# Refining a minibinder against a MarR family regulator

The target is a MarR family transcriptional regulator from Methanogenium, possibly a single domain of it.

Target sequence: MRAEERDWQIYHIIAEKSEITVDEVCTMACTAKEVAEDSLERLQKYKLISRTGDTCAVKSIQEILIAAELERVMNDSPIYMENGVIKVHKESEDE

Starting binder, 63 residues: SSEIEIIMEFAKDLPPEVQEKVIEMLENGVSLEEGRELLKQFDDEETAYRLMPILHLIMEMNQ

Backbone model:
């Protein structure tokens, strides 16, 4: 099974439970703990879940959009608005 | 409608062929298994993980 397929299964399990521990993920996905941890690391790397201590929860698509927008702005992309919105000058995080 | 706008905004950076799949799934729906099969088709990790929340929201819109 490709990592993306397992991660999709685990992502869905987390989404259904709202908040879930790593041990619960292992049980529900029928997978070893090290495999589950690898999946959770990838899901977190791509900002699809948040982890607090031993628990995981999915991020809403709005949260993901906001995080991706901030990352893009901080790296290079200038999105320019005024009046209370974070502005990025050029290539840096100057704000 | 606003879910569709959110999905298309989230998908706009994806390759055109992926965006076509997203539109197809918006029209037809998608199951958990269909989502898994779709994710097998992409070499690009970033595309696959970008699709996951899109697929999930589409599933929720009609299921």

The site is mostly helical. The target's Trp8, Tyr11 and His12 present rings beside its acidic Glu4, Glu5 and Asp7, while its Tyr46, Leu48, Ile61, Ile64 and Leu65 offer largely nonpolar surface. The binder meets the site with helices 1, 3 and 4, and each trial changes one residue of the current lead, the best binder so far. All structures and binding effects here are computed, not measured.

## Trial 1: His56Ile

The His56Ile variant looks like neither a better nor a worse binder than the starting design in the prediction. On helix 4, histidine rests against the target's Tyr11 and Ala15, whereas isoleucine meets its Trp8, Tyr11 and Leu48. Contacts elsewhere shift, with helix 1 losing the target's Ile61 and Gln62 but reaching its Ala68. Gains and losses may cancel, and His56 stays.

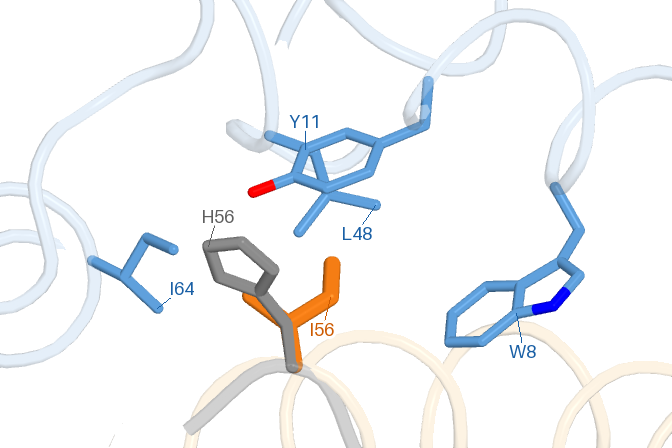
His56Ile near the target's Trp8, Tyr11 and Leu48 (blue), with the old side chain (gray) overlaid on the pose of the new (orange). Here and below, any dashes link polar atoms that lie close in one sampled model; the text follows the consensus of the predictions, so the two can differ.

## Trial 2: Lys12Tyr

Lys12Tyr, in binder helix 1, is predicted to leave binding as it is. Lysine places a positive charge near the target's Arg72; tyrosine instead packs against that arginine and hydrogen-bonds to it. The binder's Phe10 loses contact with the target's Ile61, possibly offsetting the benefit. Lys12 remains.

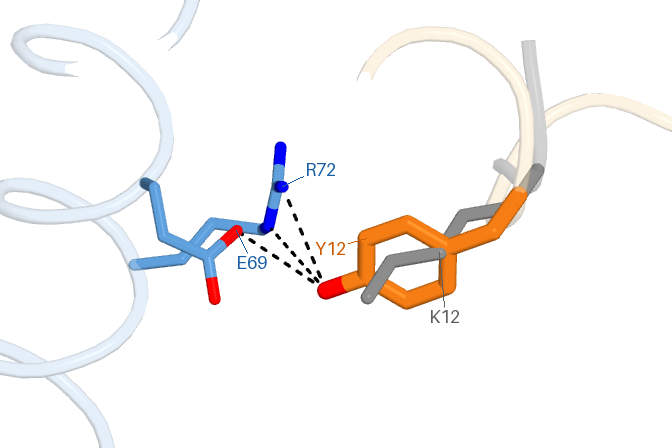
Lys12Tyr beside the target's Glu69 and Arg72.

## Trial 3: Arg36Tyr

The Arg36Tyr variant shows poorer predicted binding. Arginine, on helix 3, forms a salt bridge with the target's Glu5 and lies against its Glu5 and Trp8. Tyrosine touches and hydrogen-bonds to the glutamate but loses the tryptophan. Its large, rigid ring may fit awkwardly here, and the change is dropped.

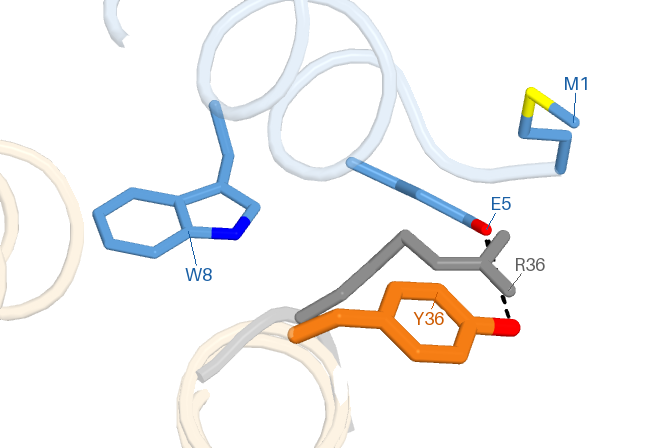
Arg36Tyr with the target's Glu5 and Trp8.

## Trial 4: Asp13Asn

With Asp13Asn, the modelled interaction is undisturbed. The change removes a negative charge from a binder loop, but neither side chain makes lasting contact with the target, which probably explains the indifference. Asp13 stays.

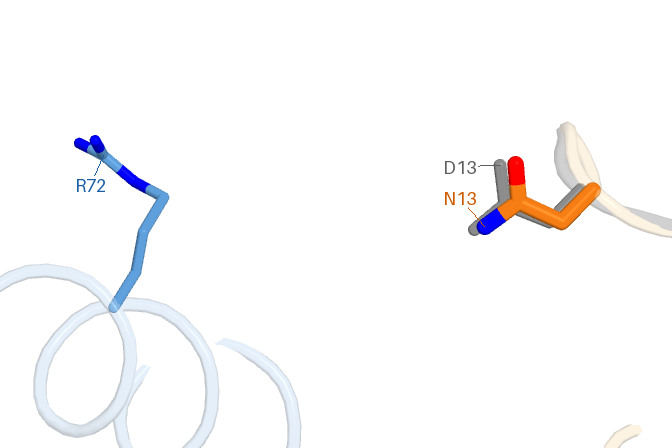
Asp13Asn and the target's Arg72.

## Trial 5: Met52Trp

Met52Trp is predicted to be strongly affinity-reducing. From helix 4, the flexible methionine nestles among the target's Glu4, Asp7, Trp8, Tyr11 and Leu48. The variant cannot be placed reliably on the target, so its contacts are unknown, but a rigid indole plausibly overfills this space. Met52 is retained.

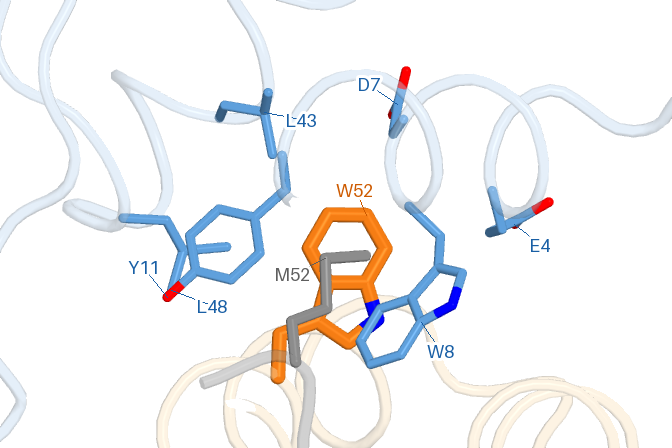
Met52Trp among the target's Glu4, Asp7, Trp8, Tyr11 and Leu48.

## Trial 6: Tyr49Ser

As modelled, Tyr49Ser looks like a far worse binder than the current lead. This helix 4 tyrosine hydrogen-bonds to the target's Asp7 and contacts its Glu4, Leu43, Tyr46 and Leu48. No dependable arrangement emerges with serine, which is probably too short to replace either the packing or the bond. Tyr49 stays.

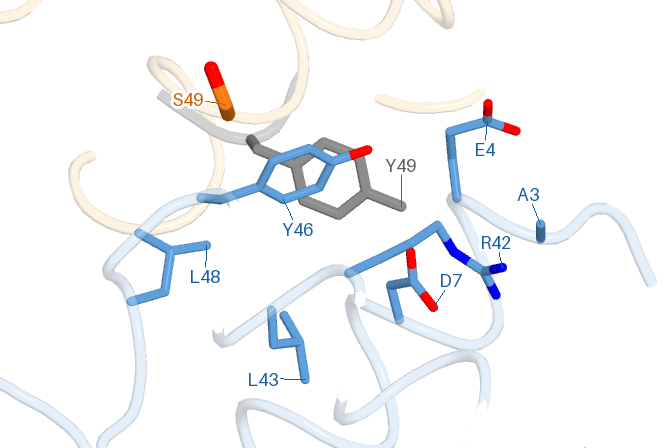
Tyr49Ser with the target's Asp7, Leu43, Tyr46 and Leu48.

## Trial 7: Arg36His

Arg36His in the binder is expected to leave binding much as it is. Histidine keeps arginine's packing against the target's Glu5 and Trp8, with a hydrogen bond replacing the salt bridge. A backbone hydrogen bond to the target's Trp8 disappears while one to its Arg2 appears. The salt bridge seems dispensable, but the lead is unchanged.

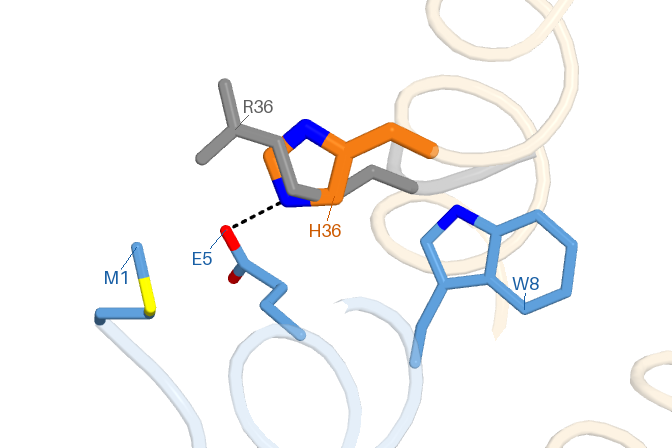
Arg36His beside the target's Glu5 and Trp8.

## Trial 8: Arg36Ser

The Arg36Ser variant shows better predicted binding and becomes the current lead. Serine touches only the target's Glu5, giving up the salt bridge and the contact with its Trp8, so contacts do not explain the gain. Since tyrosine loses the same interactions and fares worse, small size may be what helps.

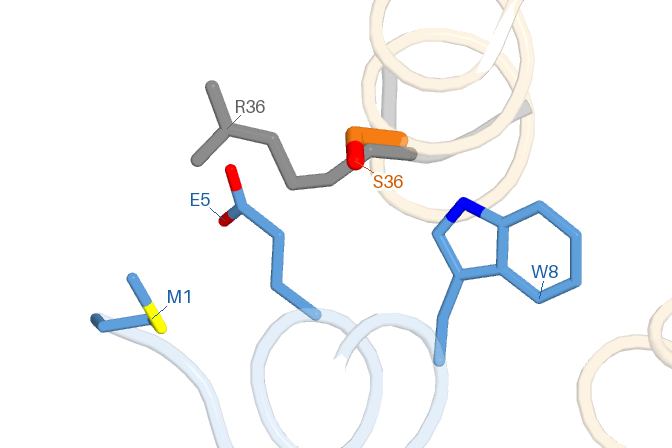
Arg36Ser near the target's Glu5 and Trp8.

## Trial 9: Leu55Met

Due to Leu55Met, the computed interaction is reinforced, and the change is carried forward. Both side chains reach from helix 4 to the target's Trp8. No new contact appears, but unbranched methionine, with its polarizable sulfur, may fit the indole ring more closely.

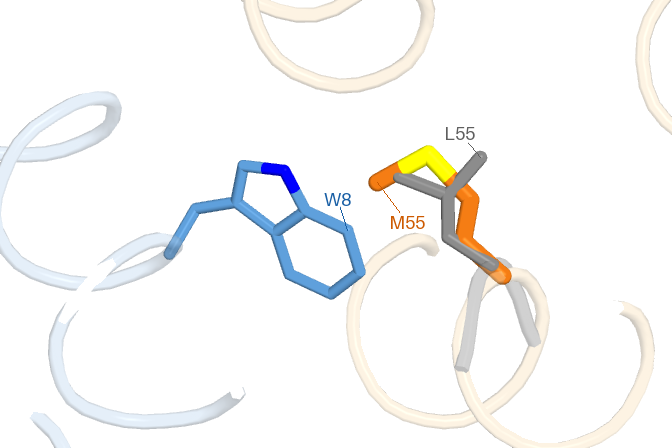
Leu55Met against the target's Trp8.

## Trial 10: Phe10Met

The prediction classes Phe10Met as affinity-reducing. On helix 1, phenylalanine covers the target's Ile61, Ile64 and Leu65, while methionine only grazes the last two. New contacts with the target's Arg42 and Tyr46 elsewhere apparently cannot make up for the broad ring. Phe10 is kept.

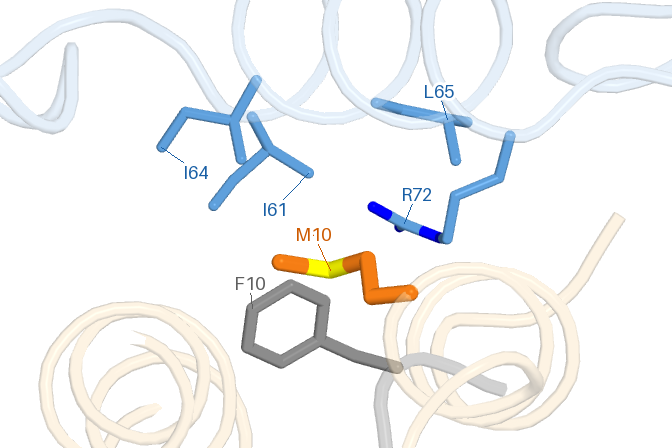
Phe10Met with the target's Ile61, Ile64 and Leu65.

## Trial 11: Tyr49His

The Tyr49His variant looks about equal to the current lead in predicted binding. Histidine preserves the hydrogen bond to the target's Asp7 and the packing against its Tyr46 and Leu48, exchanging its Glu4 and Leu43 for Arg42. The contrast with serine suggests that a hydrogen-bonding ring is what matters. Tyr49 remains.

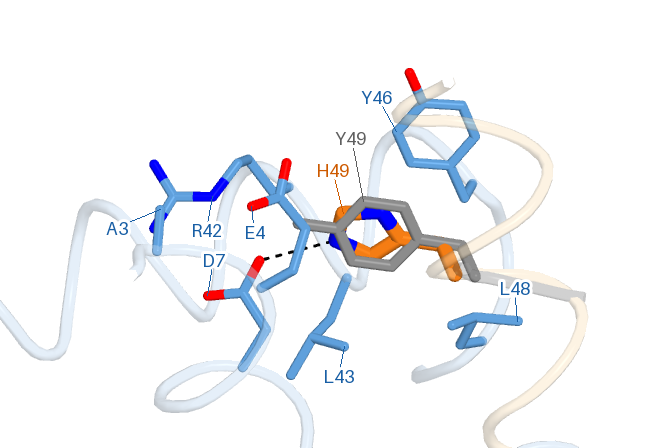
Tyr49His among the target's Asp7, Arg42, Tyr46 and Leu48.

## Trial 12: Glu9Leu

Glu9Leu, in binder helix 1, leaves computed binding as it is. Both residues lean on the target's Leu65, so glutamate's methylene groups may already supply the useful nonpolar contact. Glu9 stays.

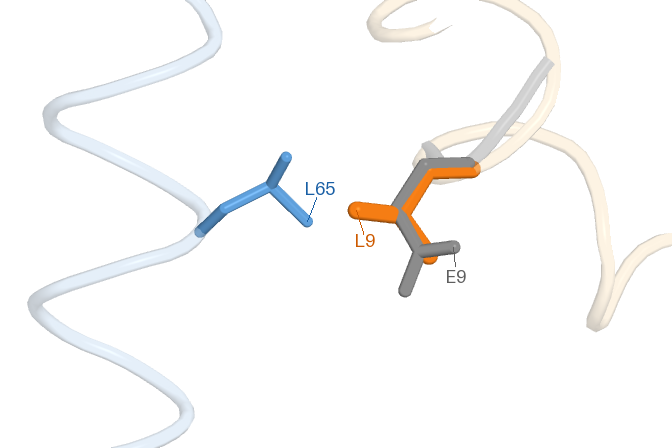
Glu9Leu beside the target's Leu65.

## Trial 13: Ile6Val

The Ile6Val variant shows essentially unchanged predicted binding. Valine is one carbon smaller, yet still reaches the target's Ile61 and Gln62 from helix 1, suggesting that the extra carbon adds little. The lead keeps Ile6.

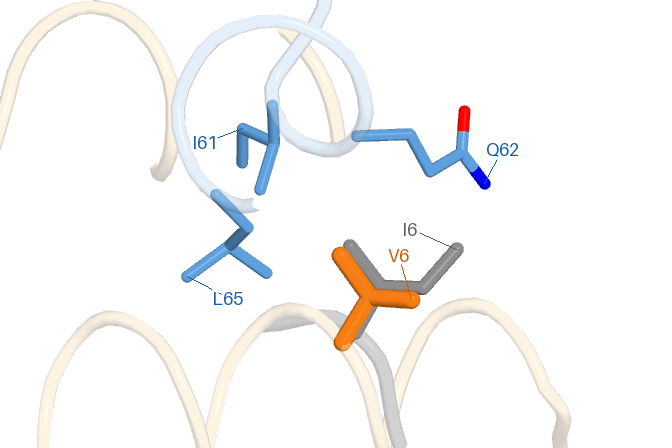
Ile6Val with the target's Ile61, Gln62 and Leu65.

## Trial 14: Phe42Thr

With Phe42Thr, the modelled interaction is reinforced, giving a new lead. This loop phenylalanine only brushes the target's Arg2, whereas the threonine variant restores a backbone hydrogen bond to it seen in the starting design. The binder's Glu46 also regains the target's Tyr46. A smaller, polar residue may let the loop settle better.

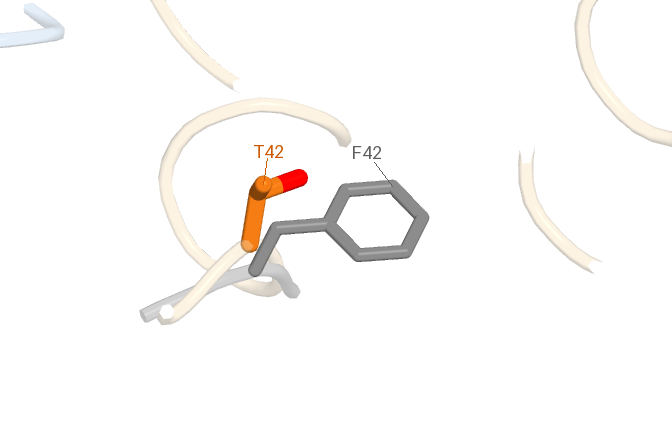
Phe42Thr, with no target residue near enough to be drawn.

## Trial 15: Glu46Gln

Glu46Gln is predicted to be affinity-neutral. Both similarly shaped side chains extend from helix 4 to the target's Tyr46, so this contact seems not to depend on charge. Glu46 remains.

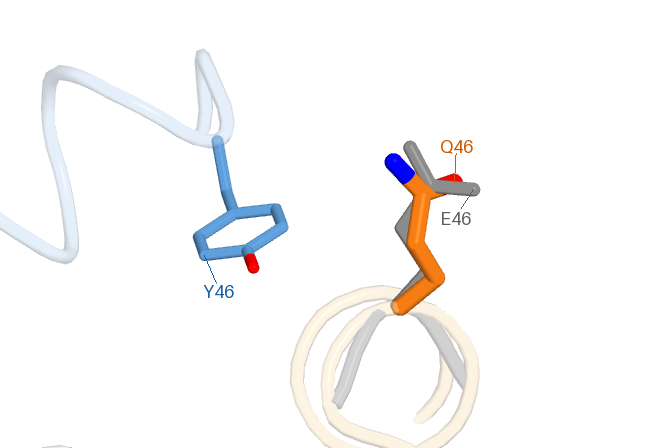
Glu46Gln against the target's Tyr46.

## Trial 16: Leu39Tyr

In the prediction, Leu39Tyr looks like a far worse binder than the current lead. Leucine, on helix 3, touches the target's Trp8. Tyrosine keeps that contact, adds the target's Glu4 and Glu5, and gains a backbone hydrogen bond to its Arg2, but the binder's Met52 loses the target's Glu4. The larger ring may crowd the interface despite its extra contacts. Leu39 stays.

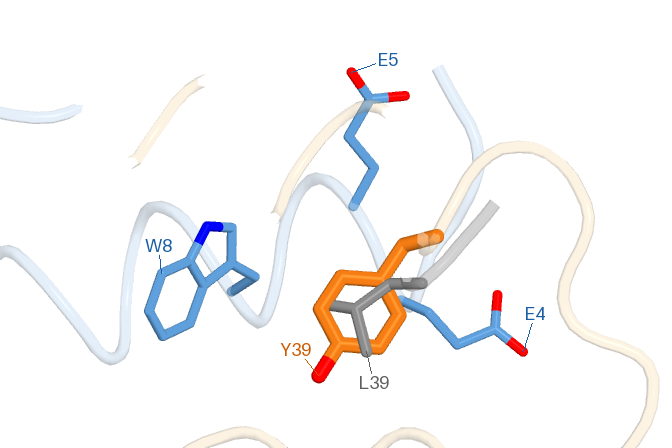
Leu39Tyr with the target's Glu4, Glu5 and Trp8.

## What the target wants from a binder

The best design combines Arg36Ser, Leu55Met and Phe42Thr. Its interface is confidently modelled, and it is predicted to bind far better than the start.

Final binder: SSEIEIIMEFAKDLPPEVQEKVIEMLENGVSLEEGSELLKQTDDEETAYRLMPIMHLIMEMNQ

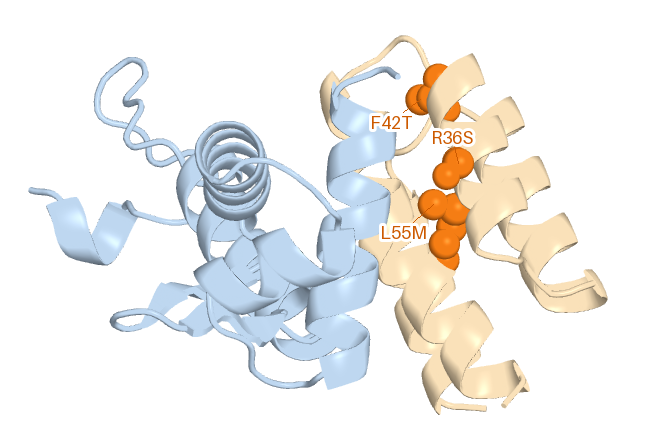
The final complex, with the target pale blue, the binder pale orange and the changed side chains as orange spheres.

The predictions favor an interface built around binder helix 4: a flexible methionine at position 52, and a ring at 49, tyrosine or histidine, that hydrogen-bonds to the target's Asp7. Against the target's Trp8, they prefer methionine to leucine at binder position 55 and leucine to tyrosine at 39. The target's Ile61, Ile64 and Leu65 are better covered by phenylalanine than by methionine at binder position 10. Small polar residues suit binder positions 36 and 42, while 6, 9, 12, 13, 46 and 56 tolerate the one alternative tried at each.

The predictions disfavor bulky aromatic residues at binder positions 36, 39 and 52, and loss of the ring at 10 or 49. On this surface, fit appears to matter more than an added contact or a salt bridge.